Nanobody design against a transthyretin/hydroxyisourate hydrolase domain-containing protein

The surface this nanobody covers consists mainly of beta strands, where hydrophobic side chains sit among charged and polar ones. It belongs to a transthyretin/hydroxyisourate hydrolase domain-containing protein from Pseudomonadota. Nothing here is measured experimentally: all structures and binding effects are computational predictions.

Target sequence: MKSISSHVLDGVRGSDAIGLRVSAYRLAATGEKSKIVEVQTDRSGRLTIEVDPCDDDSETRYEFVFHSREYFAEHALDGLKSPIHETVIRLDLSEVETCCHVPIIMSPHTYSTWWSSSDR

Starting nanobody: QVQLVESGGGLVQAGGSLRLSCAASGYTSGLKMMGWFRQAPGKEREGVAAMNLKFGPKLYADSVKGRFTISRDKGKNTVYLQMDSLKPEDTATYYCAATDSYDFWNSVKHWGQGTQVTVSS

Computed backbone of the complex, before any changes:
Amino acid sequence: MKSISSHVLDGVRGSDAIGLRVSAYRLAATGEKSKIVEVQTDRSGRLTIEVDPCDDDSETRYEFVFHSREYFAEHALDGLKSPIHETVIRLDLSEVETCCHVPIIMSPHTYSTWWSSSDR
Amino acid sequence: QVQLVESGGGLVQAGGSLRLSCAASGYTSGLKMMGWFRQAPGKEREGVAAMNLKFGPKLYADSVKGRFTISRDKGKNTVYLQMDSLKPEDTATYYCAATDSYDFWNSVKHWGQGTQVTVSS
Repeated sequence: MKSISSHVLDGVRGSDAIGLRVSAYRLAATGEKSKIVEVQTDRSGRLTIEVDPCDDDSETRYEFVFHSREYFAEHALDGLKSPIHETVIRLDLSEVETCCHVPIIMSPHTYSTWWSSSDR
Repeated sequence: QVQLVESGGGLVQAGGSLRLSCAASGYTSGLKMMGWFRQAPGKEREGVAAMNLKFGPKLYADSVKGRFTISRDKGKNTVYLQMDSLKPEDTATYYCAATDSYDFWNSVKHWGQGTQVTVSS
């Protein structure tokens, strides 16, 4: 099992992004894209998903879709009309031993993300 | 019509272990996720653990992470909850749950009748 976590920050209000919908997908080597879970960030702006890569091959990828425009619209923070509809992070978990933490700071016009082997 | 039957509940001392099981029967071909909720007396029902039935991704509540493990029998429509290092605050009625979507926490379509877990100090 490998643990994939995130901490989502609202770059407009300087706070945790609470209730943000995130969709996770498995991308097979064949090109087949399969939805695997959908979650919302918790009251601290966080999420965690455990993935079992036992049937994966070297071409398998995981994709996380952060529905940022939906979030900003729900909070009336989308008045500056931005073409950024959602943020997508595609991961190669073969380089991850146990934990992959992928925080994100987002606003309607920009986002920043990074990874670490431990939750911060 | 889907029916969920829980078993494995009971009384156990703090620090002990229990394994719950949930068998799904009926028209199960549309199910995407199964898992567990719990409700202690005087508290709101809360999610405990869930898993995708095809690919196996798992979700856990923070309060049980590292102590509880959800699993399934691939040859049967049965999921299990292995509960280790049990604490008195784990005392609750545990409900098996199933859904035909991937947003398990918010889209449960089928509930079991529940099984009581009591952890004595």

Numbering is sequential along each chain, rather than by an antibody scheme. Every change is made to the binder, and each variant is compared with the parent sequence, meaning the best design so far.

Variant 1 changes tyrosine 102 to tryptophan in CDR3. The tyrosine rests against target Lys35, Ile36 and Val37 and shares a backbone hydrogen bond with Glu38. The variant shows greatly reduced predicted binding. No reliable binding position emerges, perhaps because the larger ring cannot fit while the backbones stay paired.

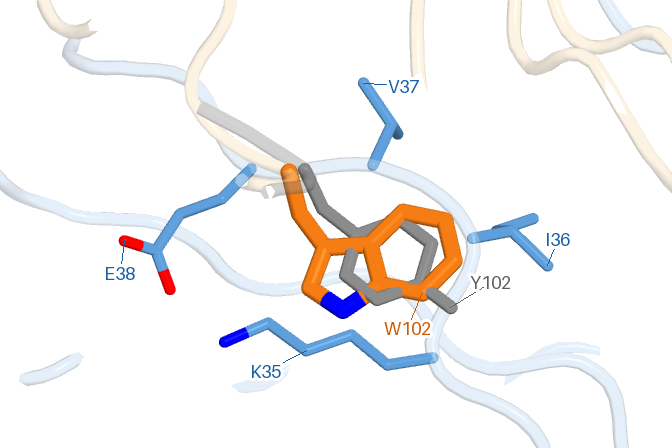
Tyrosine 102 to tryptophan beside target Lys35, Ile36, Val37 and Glu38, with old side chains gray, new ones orange and target residues blue in all close-ups. These views use one predicted model apiece and draw its polar contacts as dashes; the description keeps to bonds found in a majority of the models.

Variant 2 changes asparagine 52 to phenylalanine, replacing a CDR2 residue that hydrogen bonds to the backbone of target Ile36. Per the model, this probably impairs recognition severely. The complex becomes uncertain, plausibly because phenylalanine adds bulk and cannot supply that bond.

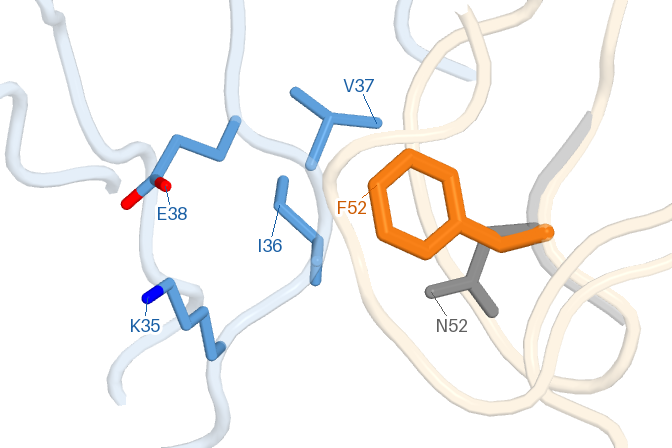
Asparagine 52 to phenylalanine, overlaid on the parent's pose, with target Lys35, Ile36, Val37 and Glu38.

Variant 3 changes leucine 59 to asparagine in CDR2, where the leucine lies against target Val39 and Ile49. With this change, we see much looser predicted binding. The nanobody has no dependable placement, and a polar amide is likely a poor partner for this hydrophobic patch.

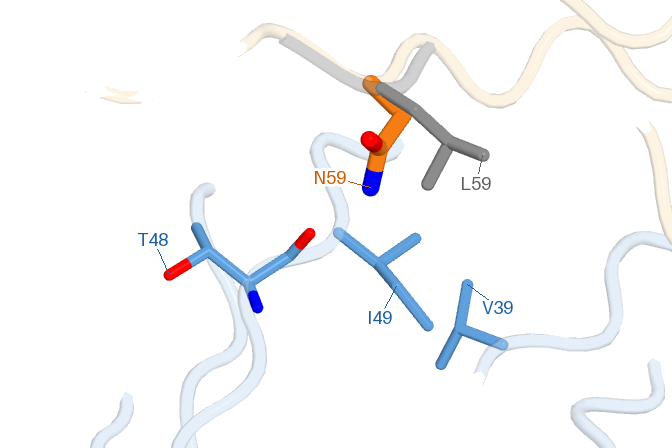
Leucine 59 to asparagine, overlaid on the parent's pose, with target Val39, Thr48 and Ile49.

Variant 4 changes tyrosine 102 to asparagine and aspartate 103 to tyrosine. Tyr102 lines the target strand from Lys35 to Glu38, while Asp103 sits near the similarly charged Glu38. The variant looks like a far worse binder in the model. Its placement is unresolved, so removing the charge clash evidently does not rescue it, and either change could be responsible.

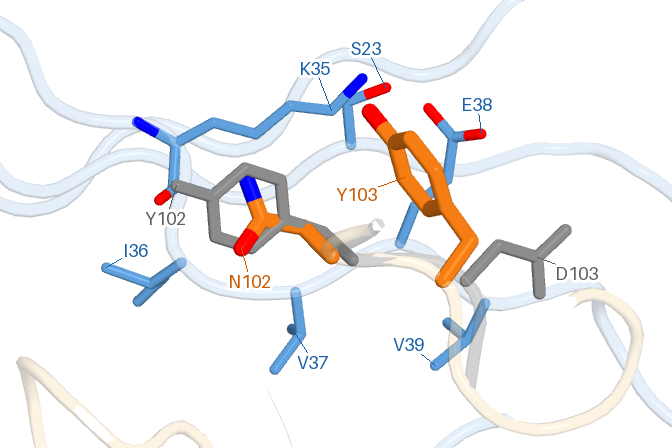
Tyrosine 102 to asparagine and aspartate 103 to tyrosine, overlaid on the parent's pose, with target Ser23 and Lys35 through Val39.

Variant 5 changes lysine 54 to arginine at a CDR2 position with no consistent target contact. It shows essentially unchanged predicted binding. Arg54 forms a salt bridge with target Glu32, and binder Leu59 gains contact with Val37, but a bridge exposed to water may be worth little. The parent keeps lysine.

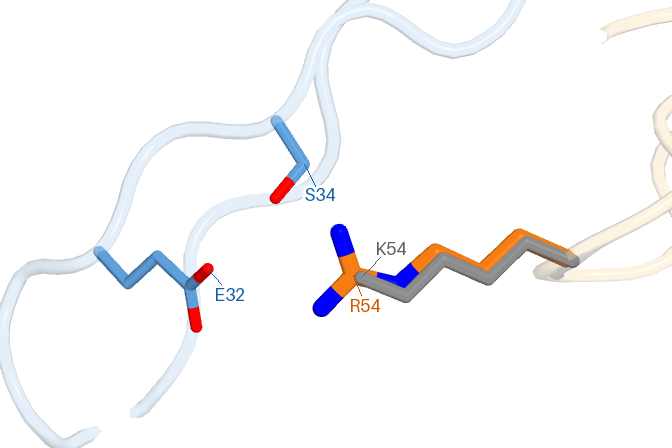
Lysine 54 to arginine, with target Glu32 and Ser34.

Variant 6 changes phenylalanine 104 to leucine in CDR3, where the ring only grazes target Glu38. Per the model, recognition probably suffers greatly. No convincing complex forms, which so faint a contact does not explain. The ring may support the loop's shape.

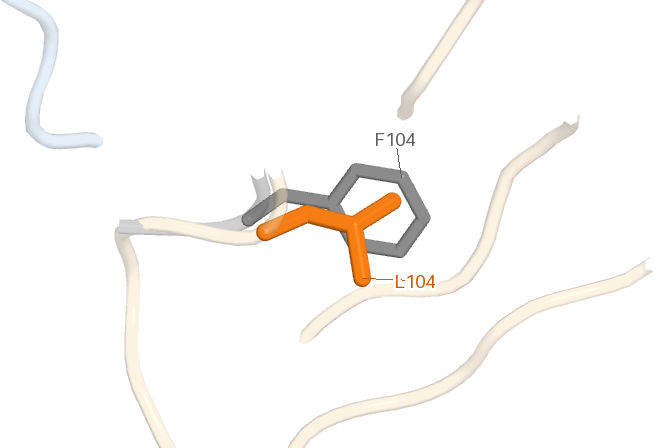
Phenylalanine 104 to leucine, with no target residue near enough to draw.

Variant 7 changes phenylalanine 55 to histidine, replacing a CDR2 ring that touches target Arg26, Ser34 and Ile36. Here we see looser predicted binding. His55 retains only Ile36, although binder Leu59 picks up Val37. The more polar ring probably suits the isoleucine less well.

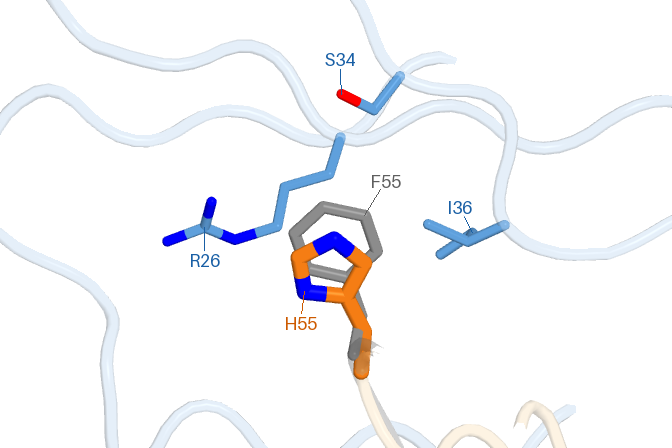
Phenylalanine 55 to histidine, with target Arg26, Ser34 and Ile36.

Variant 8 changes asparagine 106 to arginine in CDR3, where the asparagine just brushes target Gln40. It looks like a better binder in the model and becomes the parent sequence. Arg106 now lies against Gln40, suggesting that its reach and broad, flat tip provide useful contact.

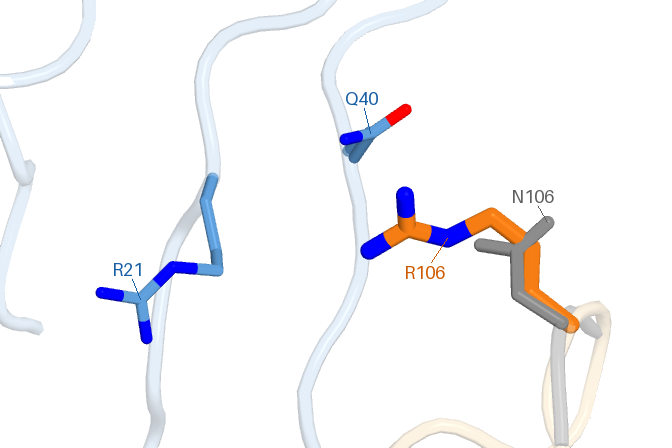
Asparagine 106 to arginine, with target Arg21 and Gln40.

Variant 9 changes arginine 106 to lysine, altering the side chain that rests on target Gln40. It shows reduced predicted binding, so arginine stays. Lys106 still touches Gln40 and even hydrogen bonds to it, so the contacts do not explain the loss. Arginine's shape may matter more than positive charge alone.

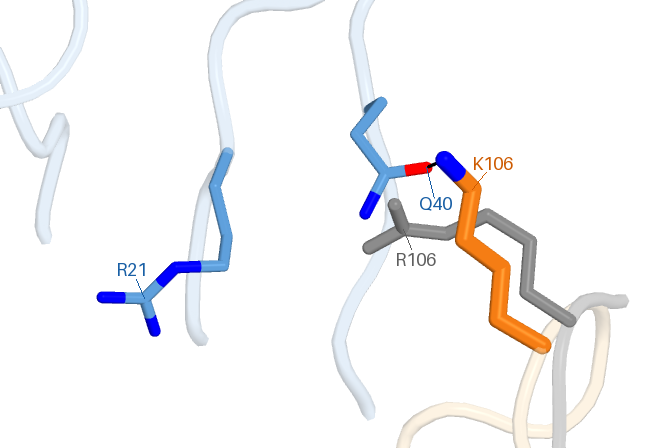
Arginine 106 to lysine, with target Arg21 and Gln40.

Variant 10 changes lysine 54 to arginine and phenylalanine 55 to leucine. Lys54 has no lasting partner, and Phe55 touches target Arg26, Ser34 and Ile36. Per the model, the pair probably enhances recognition, and both changes enter the parent sequence. Arg54 finds no stable contact, while Leu55 keeps Arg26 and Ile36. Since arginine alone was neutral, leucine is the likelier contributor, perhaps fitting Ile36 more comfortably than a ring.

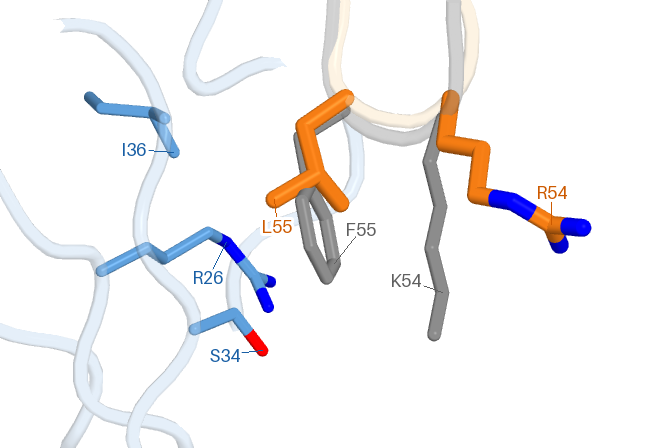
Lysine 54 to arginine and phenylalanine 55 to leucine, with target Arg26, Ser34 and Ile36.

Variant 11 changes asparagine 52 to leucine and lysine 58 to histidine, both in CDR2. Asn52 bonds to the backbone of target Ile36, while Lys58 touches Met1 and pairs its backbone with that of Glu50. We see far looser predicted binding. The model cannot place the nanobody reliably. Losing the asparagine's bond is a plausible cause, as in variant 2, but histidine may also contribute.

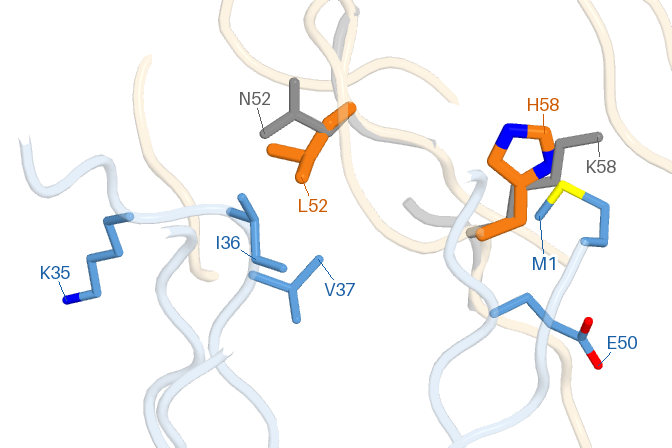
Asparagine 52 to leucine and lysine 58 to histidine, overlaid on the parent's pose, with target Met1, Lys35, Ile36, Val37 and Glu50.

Variant 12 changes leucine 55 to threonine and leucine 59 to phenylalanine. Leu55 contacts target Arg26 and Ile36, and Leu59 contacts Val37, Val39 and Ile49. It looks like a much worse binder in the model. No clear binding arrangement remains. Threonine may offer too little hydrophobic surface, or phenylalanine too much bulk, and the two effects cannot be separated.

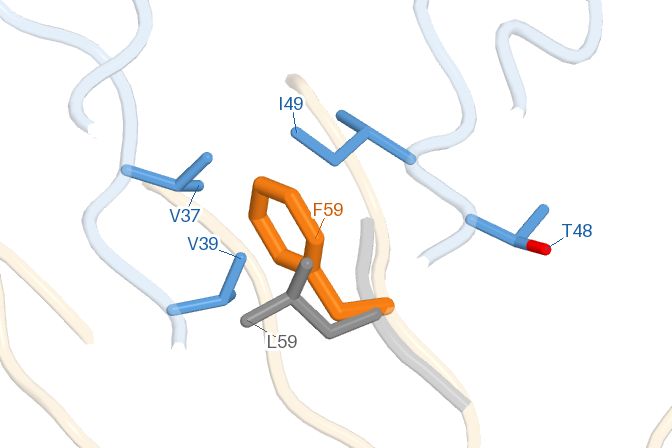
Leucine 59 to phenylalanine, overlaid on the parent's pose, with target Val37, Val39, Thr48 and Ile49.

Variant 13 changes proline 57 to alanine in CDR2, where the proline meets target Ile36 and Val51. It shows greatly improved predicted binding and becomes the parent sequence. Ala57 keeps only Ile36, but binder Asn52 now also presses against that residue. Removing the rigid proline ring may let the loop settle closer to the strand.

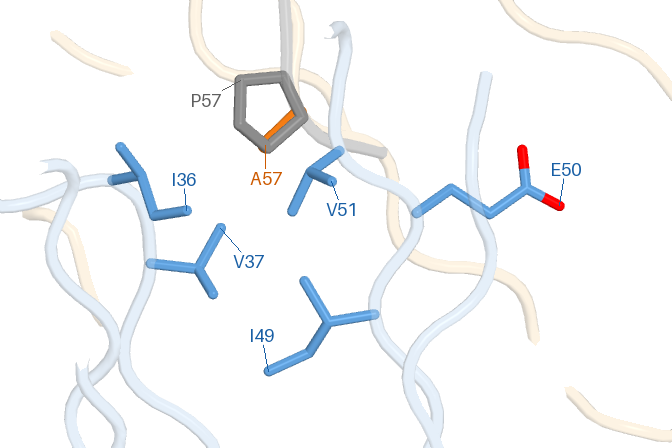
Proline 57 to alanine, with target Ile36, Val37, Ile49, Glu50 and Val51.

Variant 14 changes lysine 58 to arginine. The lysine touches target Met1 and makes a backbone hydrogen bond with Glu50. Per the model, recognition probably stays intact. Arg58 preserves both interactions, suggesting that either long, basic side chain serves. The parent keeps lysine.

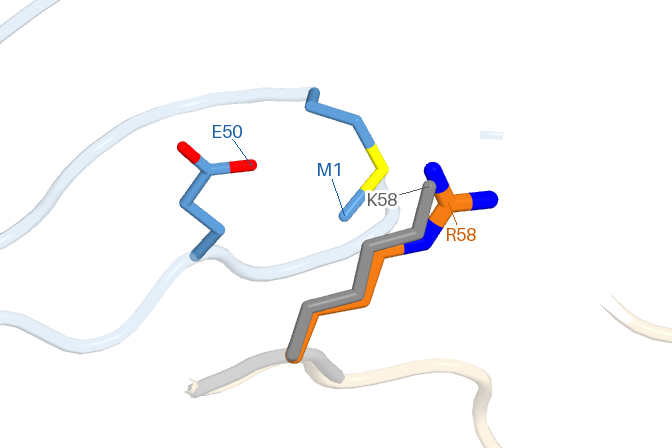
Lysine 58 to arginine, with target Met1 and Glu50.

Variant 15 changes alanine 57 to histidine and lysine 58 to asparagine. Ala57 sits on target Ile36, and Lys58 engages Met1 and the Glu50 backbone. With these changes, we see much looser predicted binding. The docking is uncertain. Histidine may crowd the loop, or asparagine may support it poorly, but neither is tested alone.

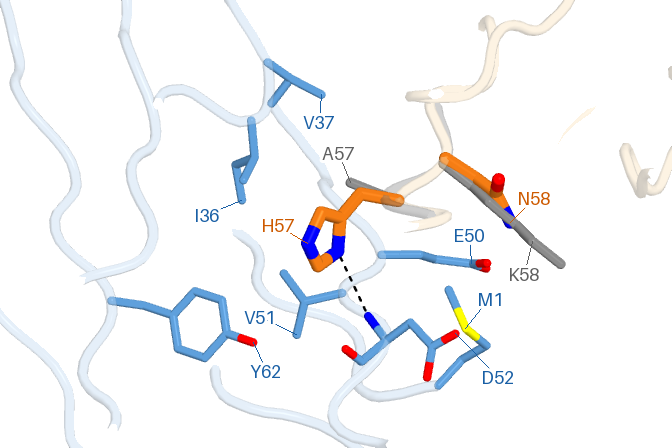
Alanine 57 to histidine and lysine 58 to asparagine, overlaid on the parent's pose, with target Met1, Ile36, Val37, Glu50, Val51, Asp52 and Tyr62.

Variant 16 changes arginine 54 to lysine. In the current parent, the arginine hydrogen bonds to target Ser34. The variant looks like neither a better nor a worse binder in the model, and arginine stays. Lys54 has no persistent contact, so the bond seems dispensable, which further points to Leu55 as the useful change in variant 10.

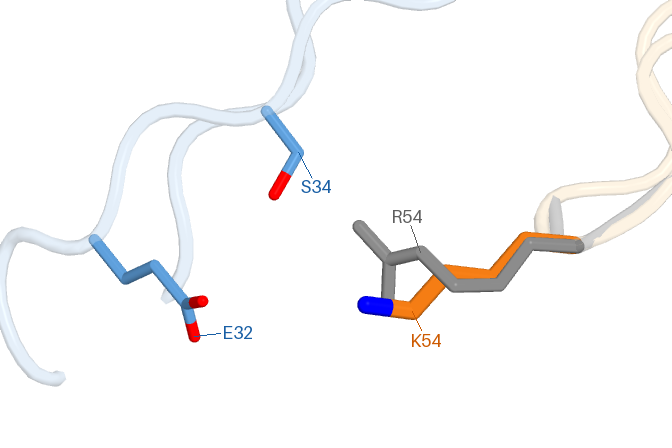
Arginine 54 to lysine, with target Glu32 and Ser34.

Variant 17 changes tyrosine 102 to asparagine on its own. The tyrosine still covers target Lys35, Ile36 and Val37, with a backbone bond to Glu38. The variant shows reduced predicted binding and is not kept. Asn102 retains all these contacts but probably covers the strand less fully. The milder loss hints that Tyr103 contributed in variant 4, although the parents differ.

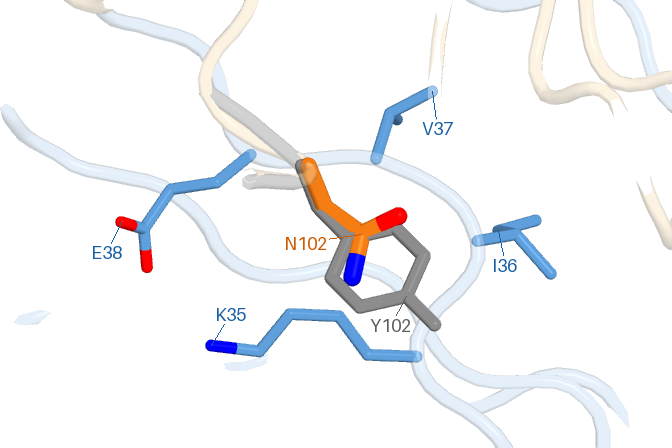
Tyrosine 102 to asparagine, with target Lys35, Ile36, Val37 and Glu38.

The best design overall is variant 13, which carries Arg54, Leu55, Ala57 and Arg106. It has a confidently modelled interface and is predicted to bind far better than the starting nanobody.

Final nanobody: QVQLVESGGGLVQAGGSLRLSCAASGYTSGLKMMGWFRQAPGKEREGVAAMNLRLGAKLYADSVKGRFTISRDKGKNTVYLQMDSLKPEDTATYYCAATDSYDFWRSVKHWGQGTQVTVSS

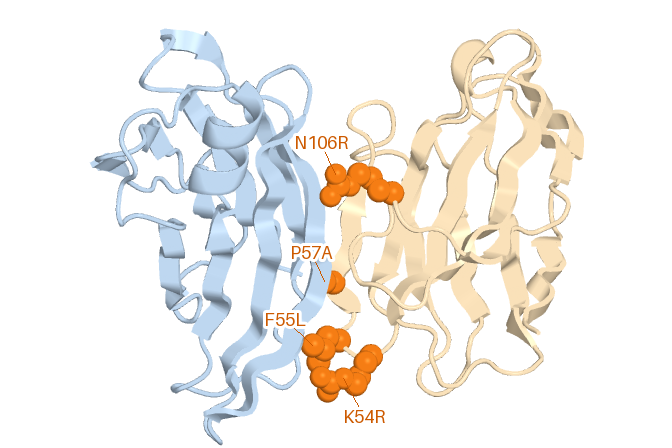
The final complex, with the target pale blue, the binder pale orange and side chains that differ from the start as orange spheres.

The predictions favor a binder that covers the target's hydrophobic Ile36, Val37, Val39 and Ile49 while hydrogen bonding to the backbone at Ile36, Glu38 and Glu50. In CDR2, this means a small hydrogen-bonding asparagine at 52, aliphatic leucines at 55 and 59, and a compact alanine at 57. Lysine and arginine serve equally at 54 and 58. In CDR3, the predictions favor tyrosine along the strand at 102, phenylalanine at 104, and arginine reaching target Gln40 from 106.

They argue against a bulky hydrophobic residue at 52, histidine at 55, proline at 57, a polar amide at 59, and either tryptophan or asparagine at 102. Like charges remain close together, with binder Asp62, Asp103 and Arg106 near target Asp42, Glu38 and Arg21 respectively, and no variant shows that relieving them helps. On this surface, close side-chain fit appears to count for more than an extra salt bridge or hydrogen bond.